# Reading a Nanobody Interface on a PTS IIA Subunit, Edit by Edit

The target is the PTS sugar transporter subunit IIA from Rhizobium fredii, possibly one domain of it. The binder is a nanobody, a single antibody domain that makes most of its contacts through three loops, CDR1 to CDR3. Residues are numbered sequentially along each chain as shown.

Target sequence: MNISDILTQEHVVIDLGAASKGQLLHRFAKSASRSLGIDEGEIFRALSNREKLGSTGIGEGIAIPHAHLRGIAAPFFLFVRLKKPIDFESIDDIPVDIVCFLLTPTEGTATH

Starting binder sequence: EVQLVESGGGLVQAGGSLRLSCVASGITYGLFAMAWYRQPPGNERDWVATIIIGFTRYADSVKGRFTVSRDNAKNTLYLQMNSLEPEDTATYYCWDYINQIWGQGTLVTVSS

Backbone model:
């Protein structure tokens, strides 16, 4: 099974240009905002805050930037192949060219 | 709490097949970024396969013989292992990239 068999064209971006991790997160937040109808700044902050806890670069040129997001009922994802690999501070120090963004519904929680 | 429990390991002759399962509990939104690892006797844990949404990747040593898949309705990750070789003998572990949790492992022994 390969990615083209599972993902539709609207969930895949090929040869995306981005100069940095920050630029990539901004571009995704803008795209996700249009699709979800959720504030772009909220999406960017969620992803950025998760990234500050430790890189989501999992090695072998792959990153999985992810965050919980209020206001969605189901996971939202976007698979990206970058035109040029970028530094993602991955655990193996290999620049990333495959990025899978994932936004998940917030869990119910008793903490406030 | 998220927990992962592997099963399906056992003794199998070379050339045989085996399907491993990894059942997750405490998951609220499905298994989106998972991997299989294995630890041969007396060796370090080695990466086997990754599945991120619909994207899959395999270690060179198992390509064409092993298939990772999942059933989110059952919160279960699978590893179908075909054409098994004695070098595939190991304890197999599932890994959740999002929750950063290991399973307890299931032993596979491949006899010649």
């Amino acid at each position: 099974m390969n990615i083209s068999d599972i993902l539709t064209q609207e969930h895949v971006v090929i040869d995306l240009g981005a100069a940095s991790k920050g630029q990539l997160l901004h571009r995704f937040a803008k795209s996700a905002s249009r699709s979800l109808g959720i504030d772009e700044g909220e999406i960017f902050r969620a992803l950025s805050n998760r990234e500050k806890l430790g890189s989501t670069g999992i090695g072998e040129g792959i990153a999985i930037p992810h965050a919980h997001l209020r206001g969605i009922a189901a996971p939202f994802f976007l698979f990206v192949r970058l035109k040029k690999p970028i530094d993602f501070e991955s655990i193996d120090d290999i620049p990333v060219d495959i990025v899978c963004f994932l936004l998940t519904p917030t869990e119910g929680t008793a903490t406030h | 709490e998220v927990q992962l429990v592997e099963s399906g390991g056992g003794l199998v002759q070379a050339g045989g097949s085996l399907r491993l399962s990894c059942v997750a509990s405490g998951i609220t939104y499905g298994l989106f970024a998972m991997a299989w690892y294995r630890q041969p006797p007396g060796n370090e844990r080695d990466w086997v396969a990754t599945i991120i949404i619909g994207f899959t990747r395999y270690a060179d040593s198992v390509k064409g013989r092993f298939t990772v898949s999942r059933d989110n309705a059952k919160n279960t990750l699978y590893l179908q292992m075909n054409s098994l070789e004695p070098e595939d003998t190991a304890t197999y572990y599932c890994w959740d990239y999002i929750n950063q949790i290991w399973g307890q492992g299931t032993l596979v022994t491949v006899s010649s």

Every structure and every outcome below is computed, not measured: a change in binding means a change in how favorably a structure prediction model rates that mutant's interface.

## The site

In the starting model, the binder covers a largely apolar face of the target. Target strand residues His66, Phe77, Phe79, Cys100 and Leu102 form its core, and loop residues Ile58, Glu60, Ile62, Ile64 and Pro75 border it. From CDR1, the binder's Phe32 meets Pro75 and Leu102. From CDR2, Ile52 reaches Ile64 and Cys100, Ile53 reaches Phe77 and Cys100, and Phe55 reaches Ile62 and Phe79. Arg57 lies against Ile62, and its side chain hydrogen-bonds to the backbone of Glu60. From CDR3, Tyr97 covers Ile58 and Ile64, while Ile98 covers His66 and Leu102.

Each mutant is compared with the reference, the best design so far. At first, that is the starting binder.

## p.Phe55Trp

What happens when CDR2 residue 55 goes from one aromatic side chain to a larger one?

Prediction: the modelled interface deteriorates, and the reference stays. Phe55 sits against the target's Ile62 and Phe79, but the model cannot place Trp55 with confidence. The larger ring system may simply be too big for this spot.

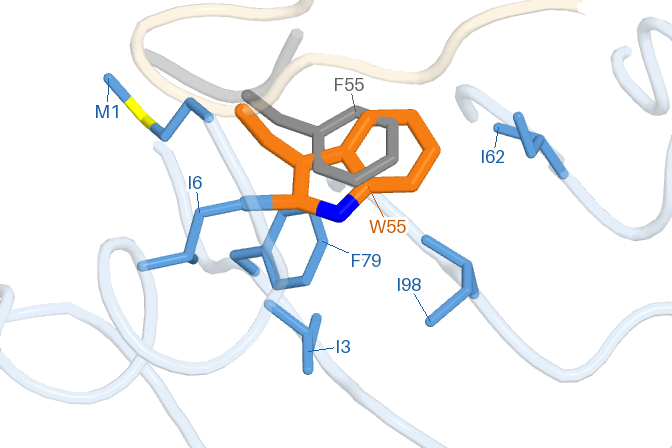
Close-up of p.Phe55Trp, with the old side chain in gray, the new one in orange and target residues, including Ile62, Phe79 and Ile98, in blue. Here and below, any dashes link polar atoms that lie close in one sampled model; some don't hold up in repeat predictions, and the text doesn't count them.

## p.Phe55Leu

The same position now takes a smaller side chain that is apolar but not aromatic. Does the interface need the ring?

Prediction: binding is about level with the reference, which is kept. Leu55 still covers the target's Ile62 but no longer reaches Phe79. Staying apolar probably preserves enough of the contact.

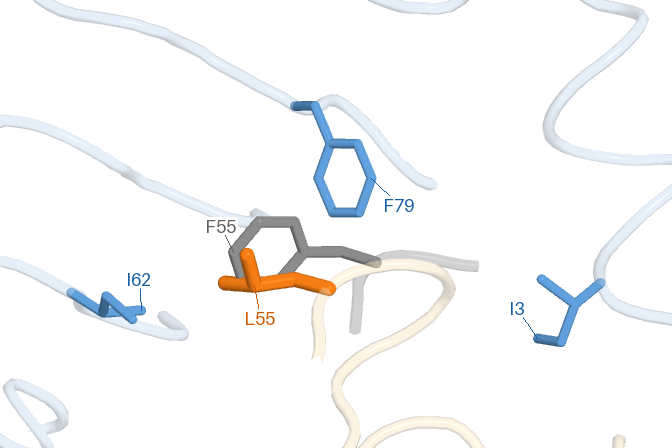
Close-up of p.Phe55Leu, with the target's Ile3, Ile62 and Phe79.

## p.Thr28Asn

Thr28 lies in CDR1. Does exchanging it for another polar residue, Asn, matter?

Prediction: there is no real change, so the reference remains. Neither Thr28 nor Asn28 holds a steady contact with the target. The binder's pose shifts somewhat, and the contacts do not say why.

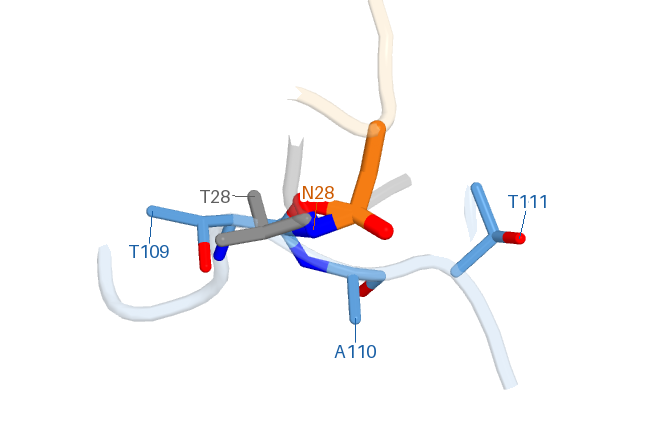
Close-up of p.Thr28Asn, the old binder laid onto the new pose, with the target's Thr109, Ala110 and Thr111.

## p.Ile52Val

This CDR2 edit trims an apolar side chain slightly. Does the lost bulk help or hurt?

Prediction: the modelled interface improves, and this mutant becomes the new reference. Val52 keeps both of Ile52's partners, the target's Ile64 and Cys100. The pose shifts, and other binder residues gain contacts: Phe32 and Ile53 each reach the target's Ile3, and Ala33 reaches Ile64. A slightly smaller side chain may let its neighbors settle closer.

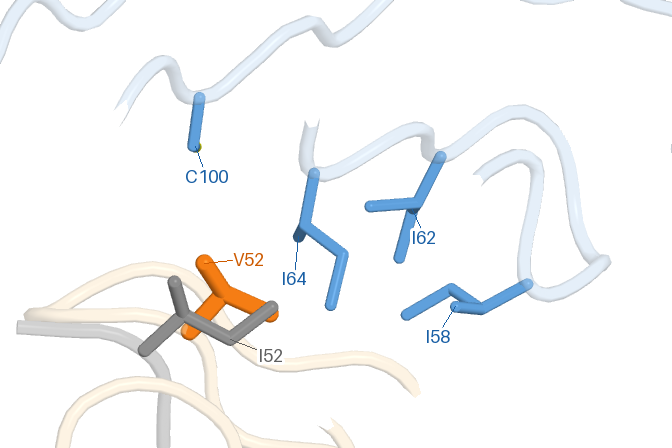
Close-up of p.Ile52Val, with the target's Ile58, Ile62, Ile64 and Cys100.

## p.Phe32Leu/p.Gln100Arg

One edit replaces an aromatic residue in CDR1 with a smaller apolar one; the other adds a positive charge in CDR3. What do they do together?

Prediction: the pair comes out about even, and the reference is unchanged. Phe32 touches the target's Ile3, Cys100 and Leu102, whereas Leu32 rests on Pro75. Ile53 gains Leu102 but loses Ile3, and Ala33 loses Ile64. Arg100 ends up near the target's Arg50, where like charges should repel, though the pair cannot show what either edit does alone.

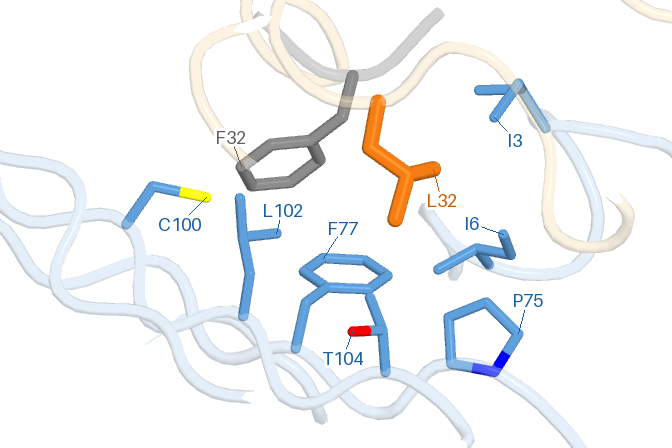
Close-up of p.Phe32Leu, with target residues including Ile3, Pro75, Cys100 and Leu102.

## p.Ile98Pro

Ile98 is in CDR3. Can the rigid ring of proline stand in for its flexible apolar side chain?

Prediction: the mutant is far less likely to bind, by the model, and is set aside. Ile98 covers the target's His66 and Leu102; Pro98 keeps only Leu102. The pose shifts, and CDR1 loses Tyr29's contact with Thr104, Phe32's with Ile3 and Ala33's with Ile64. Ile53 gains Phe79, which does not make up for this. Proline's rigidity may disturb the loop.

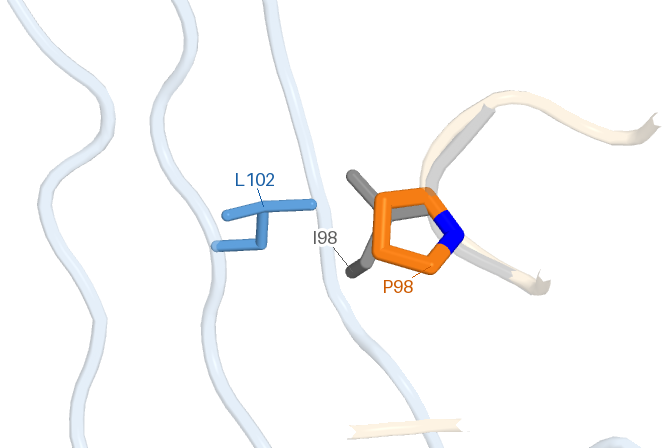
Close-up of p.Ile98Pro, the old binder laid onto the new pose, with the target's Leu102.

## p.Tyr29His

Tyr29 is a CDR1 residue. What if its large aromatic side chain becomes the smaller, more polar His?

Prediction: binding is weaker, and the reference holds. Tyr29 lies against the target's Pro75 and Thr104, which His29 only grazes. Phe32 and Ile53 also lose their contacts with Ile3. The smaller side chain probably covers less of this edge.

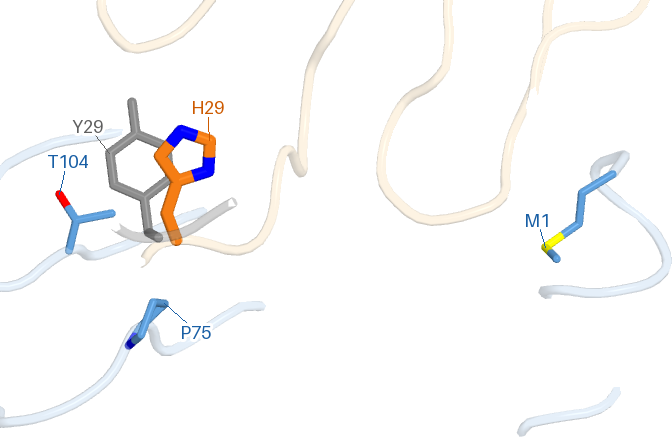
Close-up of p.Tyr29His, with the target's Met1, Pro75 and Thr104.

## p.Tyr97Phe

This CDR3 edit removes a hydroxyl and keeps the aromatic ring. Is the hydroxyl needed?

Prediction: the interface scarcely changes, and the edit is not carried forward. Phe97 covers the target's Ile58 and Ile64 just as Tyr97 does. Arg57 also regains a side-chain hydrogen bond to the backbone of Glu60. The ring seems to do most of the work here, not the hydroxyl.

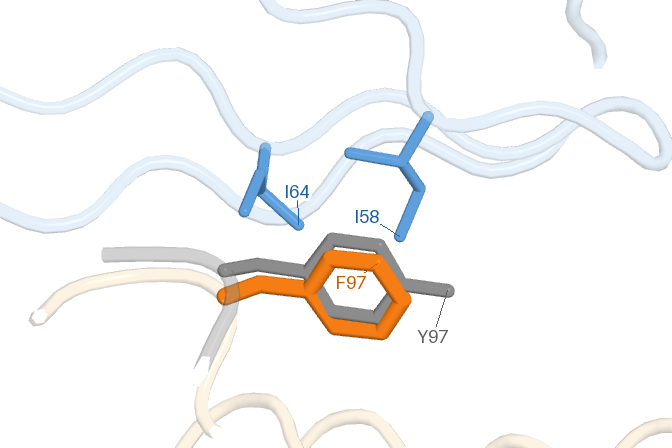
Close-up of p.Tyr97Phe, with the target's Ile58 and Ile64.

## p.Leu31Ile

Leu31, in CDR1, becomes its isomer Ile. Does the change of shape register?

Prediction: the mutant matches the reference, which stays in place. Leu31 only grazes the target's Ile3, and Ile31 has no steady contact. So slight a touch probably has little to give up.

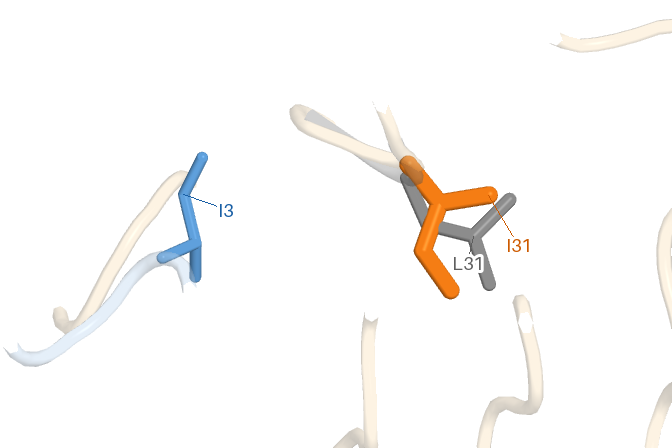
Close-up of p.Leu31Ile, with the target's Ile3.

## p.Phe55Ser/p.Tyr97Asn

Two aromatic residues, one in CDR2 and one in CDR3, are replaced by small polar ones. How much does the interface lean on them?

Prediction: a large loss, and the reference stands. Phe55 covers the target's Ile62, Phe79 and Ile98, and Tyr97 covers Ile58 and Ile64. Neither Ser55 nor Asn97 can be placed with confidence. Polar side chains are a poor match for such apolar neighbors, but the damage cannot be divided between the two edits.

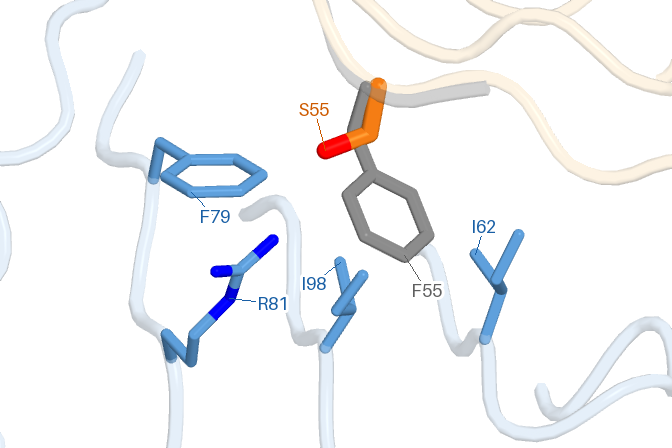
Close-up of p.Phe55Ser, with the target's Ile62, Phe79, Arg81 and Ile98.

## p.Val52Gly

Residue 52 in CDR2 now loses its side chain altogether. Is the backbone enough?

Prediction: the modelled interface deteriorates, so Val52 is retained. Val52 touches the target's Ile64 and Cys100; Gly52 has no steady contact. The pose shifts, Phe32 loses Ile3, and Ile53 trades Ile3 and Leu7 for Ile6. Without a side chain, there is probably nothing to fill this apolar spot.

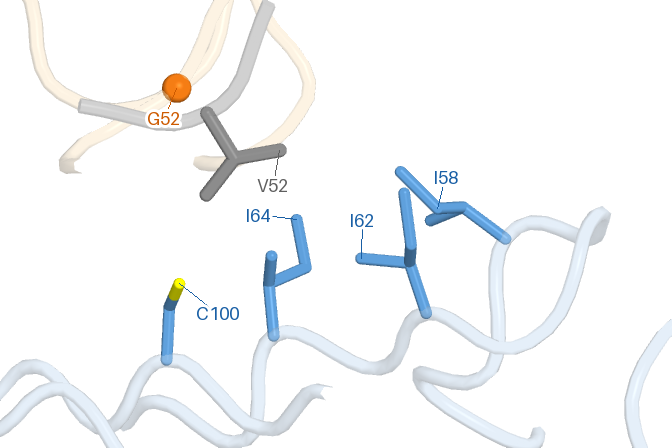
Close-up of p.Val52Gly, with the target's Ile58, Ile62, Ile64 and Cys100.

## p.Leu31Ile/p.Ile53Val

The CDR1 edit at Leu31 returns, joined by a slight trim of Ile53 in CDR2. Does the pair shift the balance?

Prediction: there is no meaningful difference, and the reference is kept. Ile31 again lacks a steady contact. Ile53 touches the target's Ile3, Leu7 and Phe77, while Val53 touches Ile6, Leu7 and Phe77. Phe32 loses Ile3. The similar apolar character of Ile and Val may explain why so little changes.

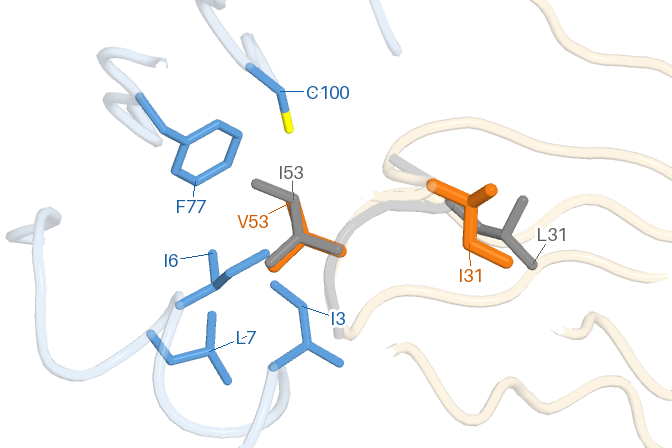
Close-up of p.Leu31Ile/p.Ile53Val, with the target's Ile3, Ile6, Leu7, Phe77 and Cys100.

## p.Gly30Leu/p.Tyr97Leu

CDR1 gains a bulky apolar side chain, while CDR3 exchanges its aromatic residue for a Leu. What is the net effect?

Prediction: the mutant is less likely to bind, by the model, and is not adopted. Leu97 still covers the target's Ile58 and Ile64, and Arg57 gains a salt bridge with the target's Asp97 and a side-chain hydrogen bond to the backbone of Glu60. Against that, Gly30's light touch on Ile3 disappears, Phe32 loses Ile3, and both Ala33 and Val52 lose Ile64. The missing aromatic ring may contribute, but the pair does not isolate it.

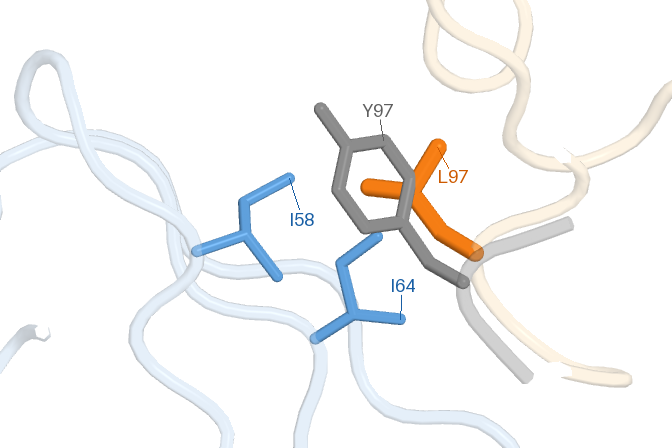
Close-up of p.Tyr97Leu, with the target's Ile58 and Ile64.

## p.Phe32Leu/p.Phe55Leu

Two Phe residues, in CDR1 and CDR2, both become Leu. Each edit has appeared before, but never with the other. What do they do together?

Prediction: binding is stronger, and this mutant becomes the new reference. Leu32 gives up the target's Ile3, Cys100 and Leu102 for Pro75. Leu55 keeps Ile62 and Phe79 but drops Ile98. As the pose shifts, Tyr29 gains Pro105 and Ile53 gains Leu102, while Ile53 loses Ile3 and Leu7, and Ala33 loses Ile64. With losses and gains this mixed, the contacts do not clearly explain the improvement, and the credit belongs to the pair.

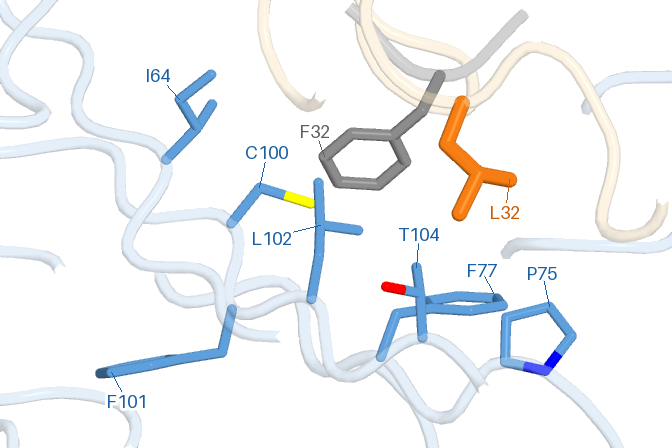
Close-up of p.Phe32Leu, with target residues including Ile64, Pro75, Phe77, Cys100 and Leu102.

## p.Asn99Ser

Asn99 lies in CDR3. What does a smaller polar side chain do there?

Prediction: the modelled interface deteriorates badly, and the reference survives. Asn99 only grazes the target's His68, and Ser99 has no steady contact. The pose shifts, and Arg57 comes away from Ile62. These small losses do not fully account for so large a drop.

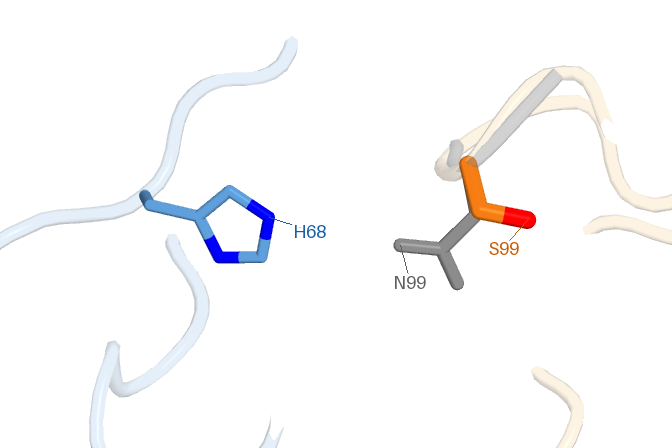
Close-up of p.Asn99Ser, with the target's His68.

## p.Leu32Tyr/p.Ile98Arg

CDR1 receives a large aromatic residue with a hydroxyl, and CDR3 exchanges an apolar side chain for a charged one. Can new polar contacts carry the interface?

Prediction: a severe loss, and neither edit is kept. The binder takes up a different pose. Tyr32 leaves the target's Pro75 to hydrogen-bond with Glu60 and lie against Glu60 and Ile62. Arg98 gives up His66 and Leu102 for a salt bridge with Asp97, contact with Ile98, side-chain hydrogen bonds to the backbone of Glu60 and Gly61, and a hydrogen bond from its own backbone to Arg81. Placing a charge where an apolar residue was buried may be what upsets the original pose, though the edits are not separated.

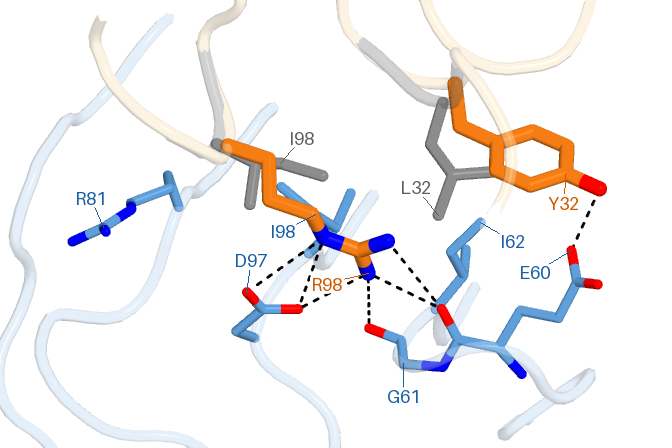
Close-up of p.Leu32Tyr/p.Ile98Arg, the old binder laid onto the new pose, with target residues including Glu60, Arg81 and Asp97.

## p.Thr28Ile/p.Ile53Ser

Here a CDR1 residue becomes apolar and a CDR2 residue becomes polar. How does the interface respond?

Prediction: the mutant is much less likely to bind, by the model, and the reference remains. The pose is again different. Ile53 touches the target's Phe77 and Leu102, but Ser53 hydrogen-bonds to Glu10 instead. Residue 28 has no steady contact before or after. Losing an apolar side chain at position 53 is a plausible cause, but not an isolated one.

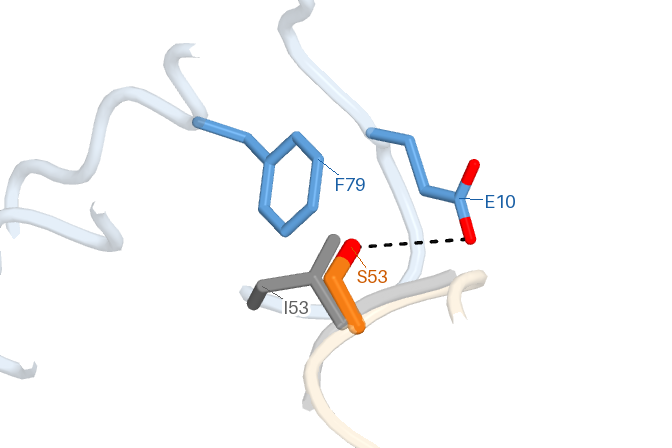
Close-up of p.Ile53Ser, the old binder laid onto the new pose, with the target's Glu10 and Phe79.

## p.Asn99Arg

Position 99 in CDR3 now receives a long, positively charged side chain. What does it find?

Prediction: a gain, and this mutant becomes the new reference. Asn99 merely grazes the target's His68, whereas Arg99 lies against Glu107 and forms a salt bridge with it. Thr28 also contacts Glu107 and hydrogen-bonds to it through its backbone, and Leu32 gains Leu102. The attraction of opposite charges is the likely reason.

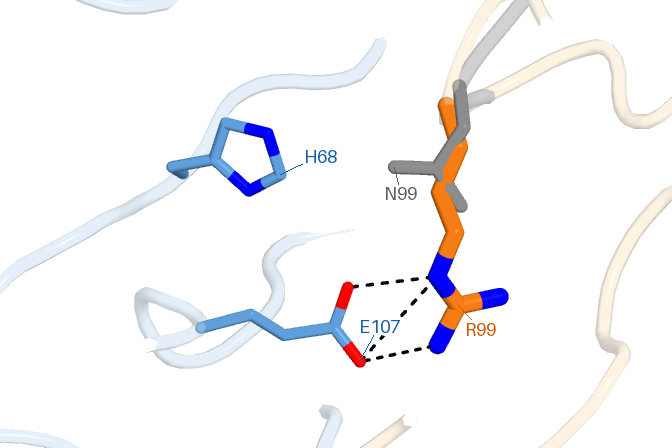
Close-up of p.Asn99Arg, with the target's His68 and Glu107.

## p.Tyr97His/p.Arg99His

Both edits introduce His into CDR3, one replacing Tyr and the other Arg. Do the contacts survive?

Prediction: binding is weaker, and the reference is retained. His97 still covers the target's Ile58 and Ile64. His99 has no steady contact, so the salt bridge with Glu107 is gone, along with Thr28's contacts to that residue. The lost charge pairing probably matters, although a cost from His97 cannot be excluded.

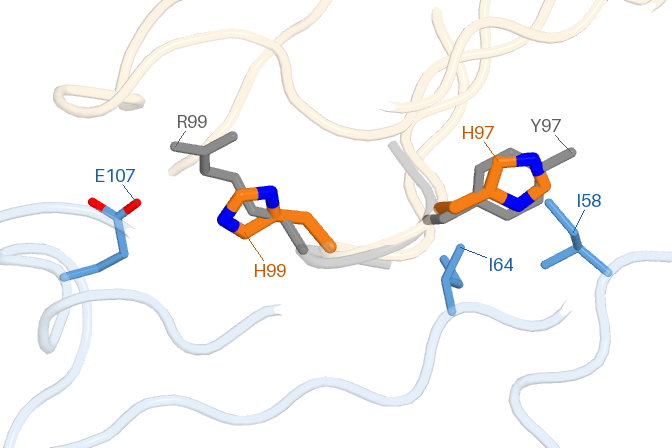
Close-up of p.Tyr97His/p.Arg99His, with the target's Ile58, Ile64 and Glu107.

## The final design

The best design carries p.Phe32Leu, p.Ile52Val, p.Phe55Leu and p.Asn99Arg. Its interface is modelled with confidence, and its predicted binding is far stronger than the starting binder's.

Final binder sequence: EVQLVESGGGLVQAGGSLRLSCVASGITYGLLAMAWYRQPPGNERDWVATIVIGLTRYADSVKGRFTVSRDNAKNTLYLQMNSLEPEDTATYYCWDYIRQIWGQGTLVTVSS

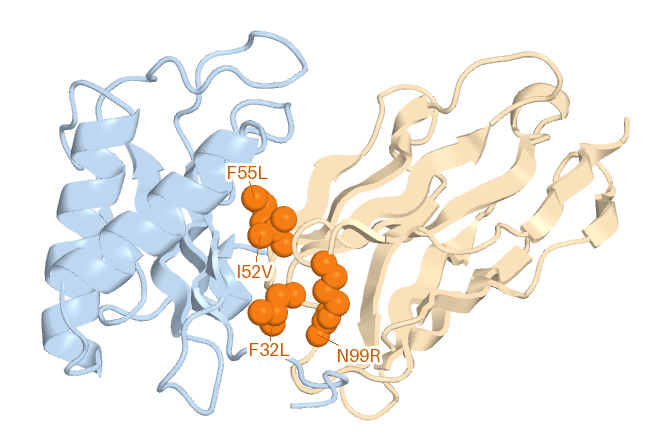
The whole final complex, with the target in pale blue, the binder in pale orange and the side chains that differ from the start shown as orange spheres.

## What this target wants from a binder

The predictions favor an apolar center with a charged contact at its edge. In CDR2, position 52 favors a modest apolar side chain: Val does better than Ile, and Gly does worse. Position 53 tolerates Ile or Val against the target's Phe77, while Ser appears only in a pair that fares far worse. Position 55 accepts Phe or Leu against Ile62, but Trp is disfavored, and Ser is suspect on paired evidence.

In CDR3, position 97 favors an aromatic ring over Ile58 and Ile64. Phe serves as well as Tyr, while Leu, His and Asn all occur in weaker pairs, so their own costs remain uncertain. Position 98 favors Ile against His66 and Leu102; Pro is strongly disfavored, and Arg is doubtful. Position 99 favors Arg, which can pair with the negative charge of Glu107. Ser does badly there, and His loses the contact.

In CDR1, Tyr29 is preferred to His beside Pro75 and Thr104. Leu works at position 32, most clearly alongside Leu55, while Tyr there is tested only together with Arg98. Positions 28 and 31 tolerate the mild edits tried alone, although Thr28 was tested before it gained its contact with Glu107.

The broad advice is to keep the center apolar and fitted in size, and to place positive charge near Glu107 rather than near Arg50. New polar contacts deserve caution: two mutants gain them in a changed pose, and both are predicted to bind far less well.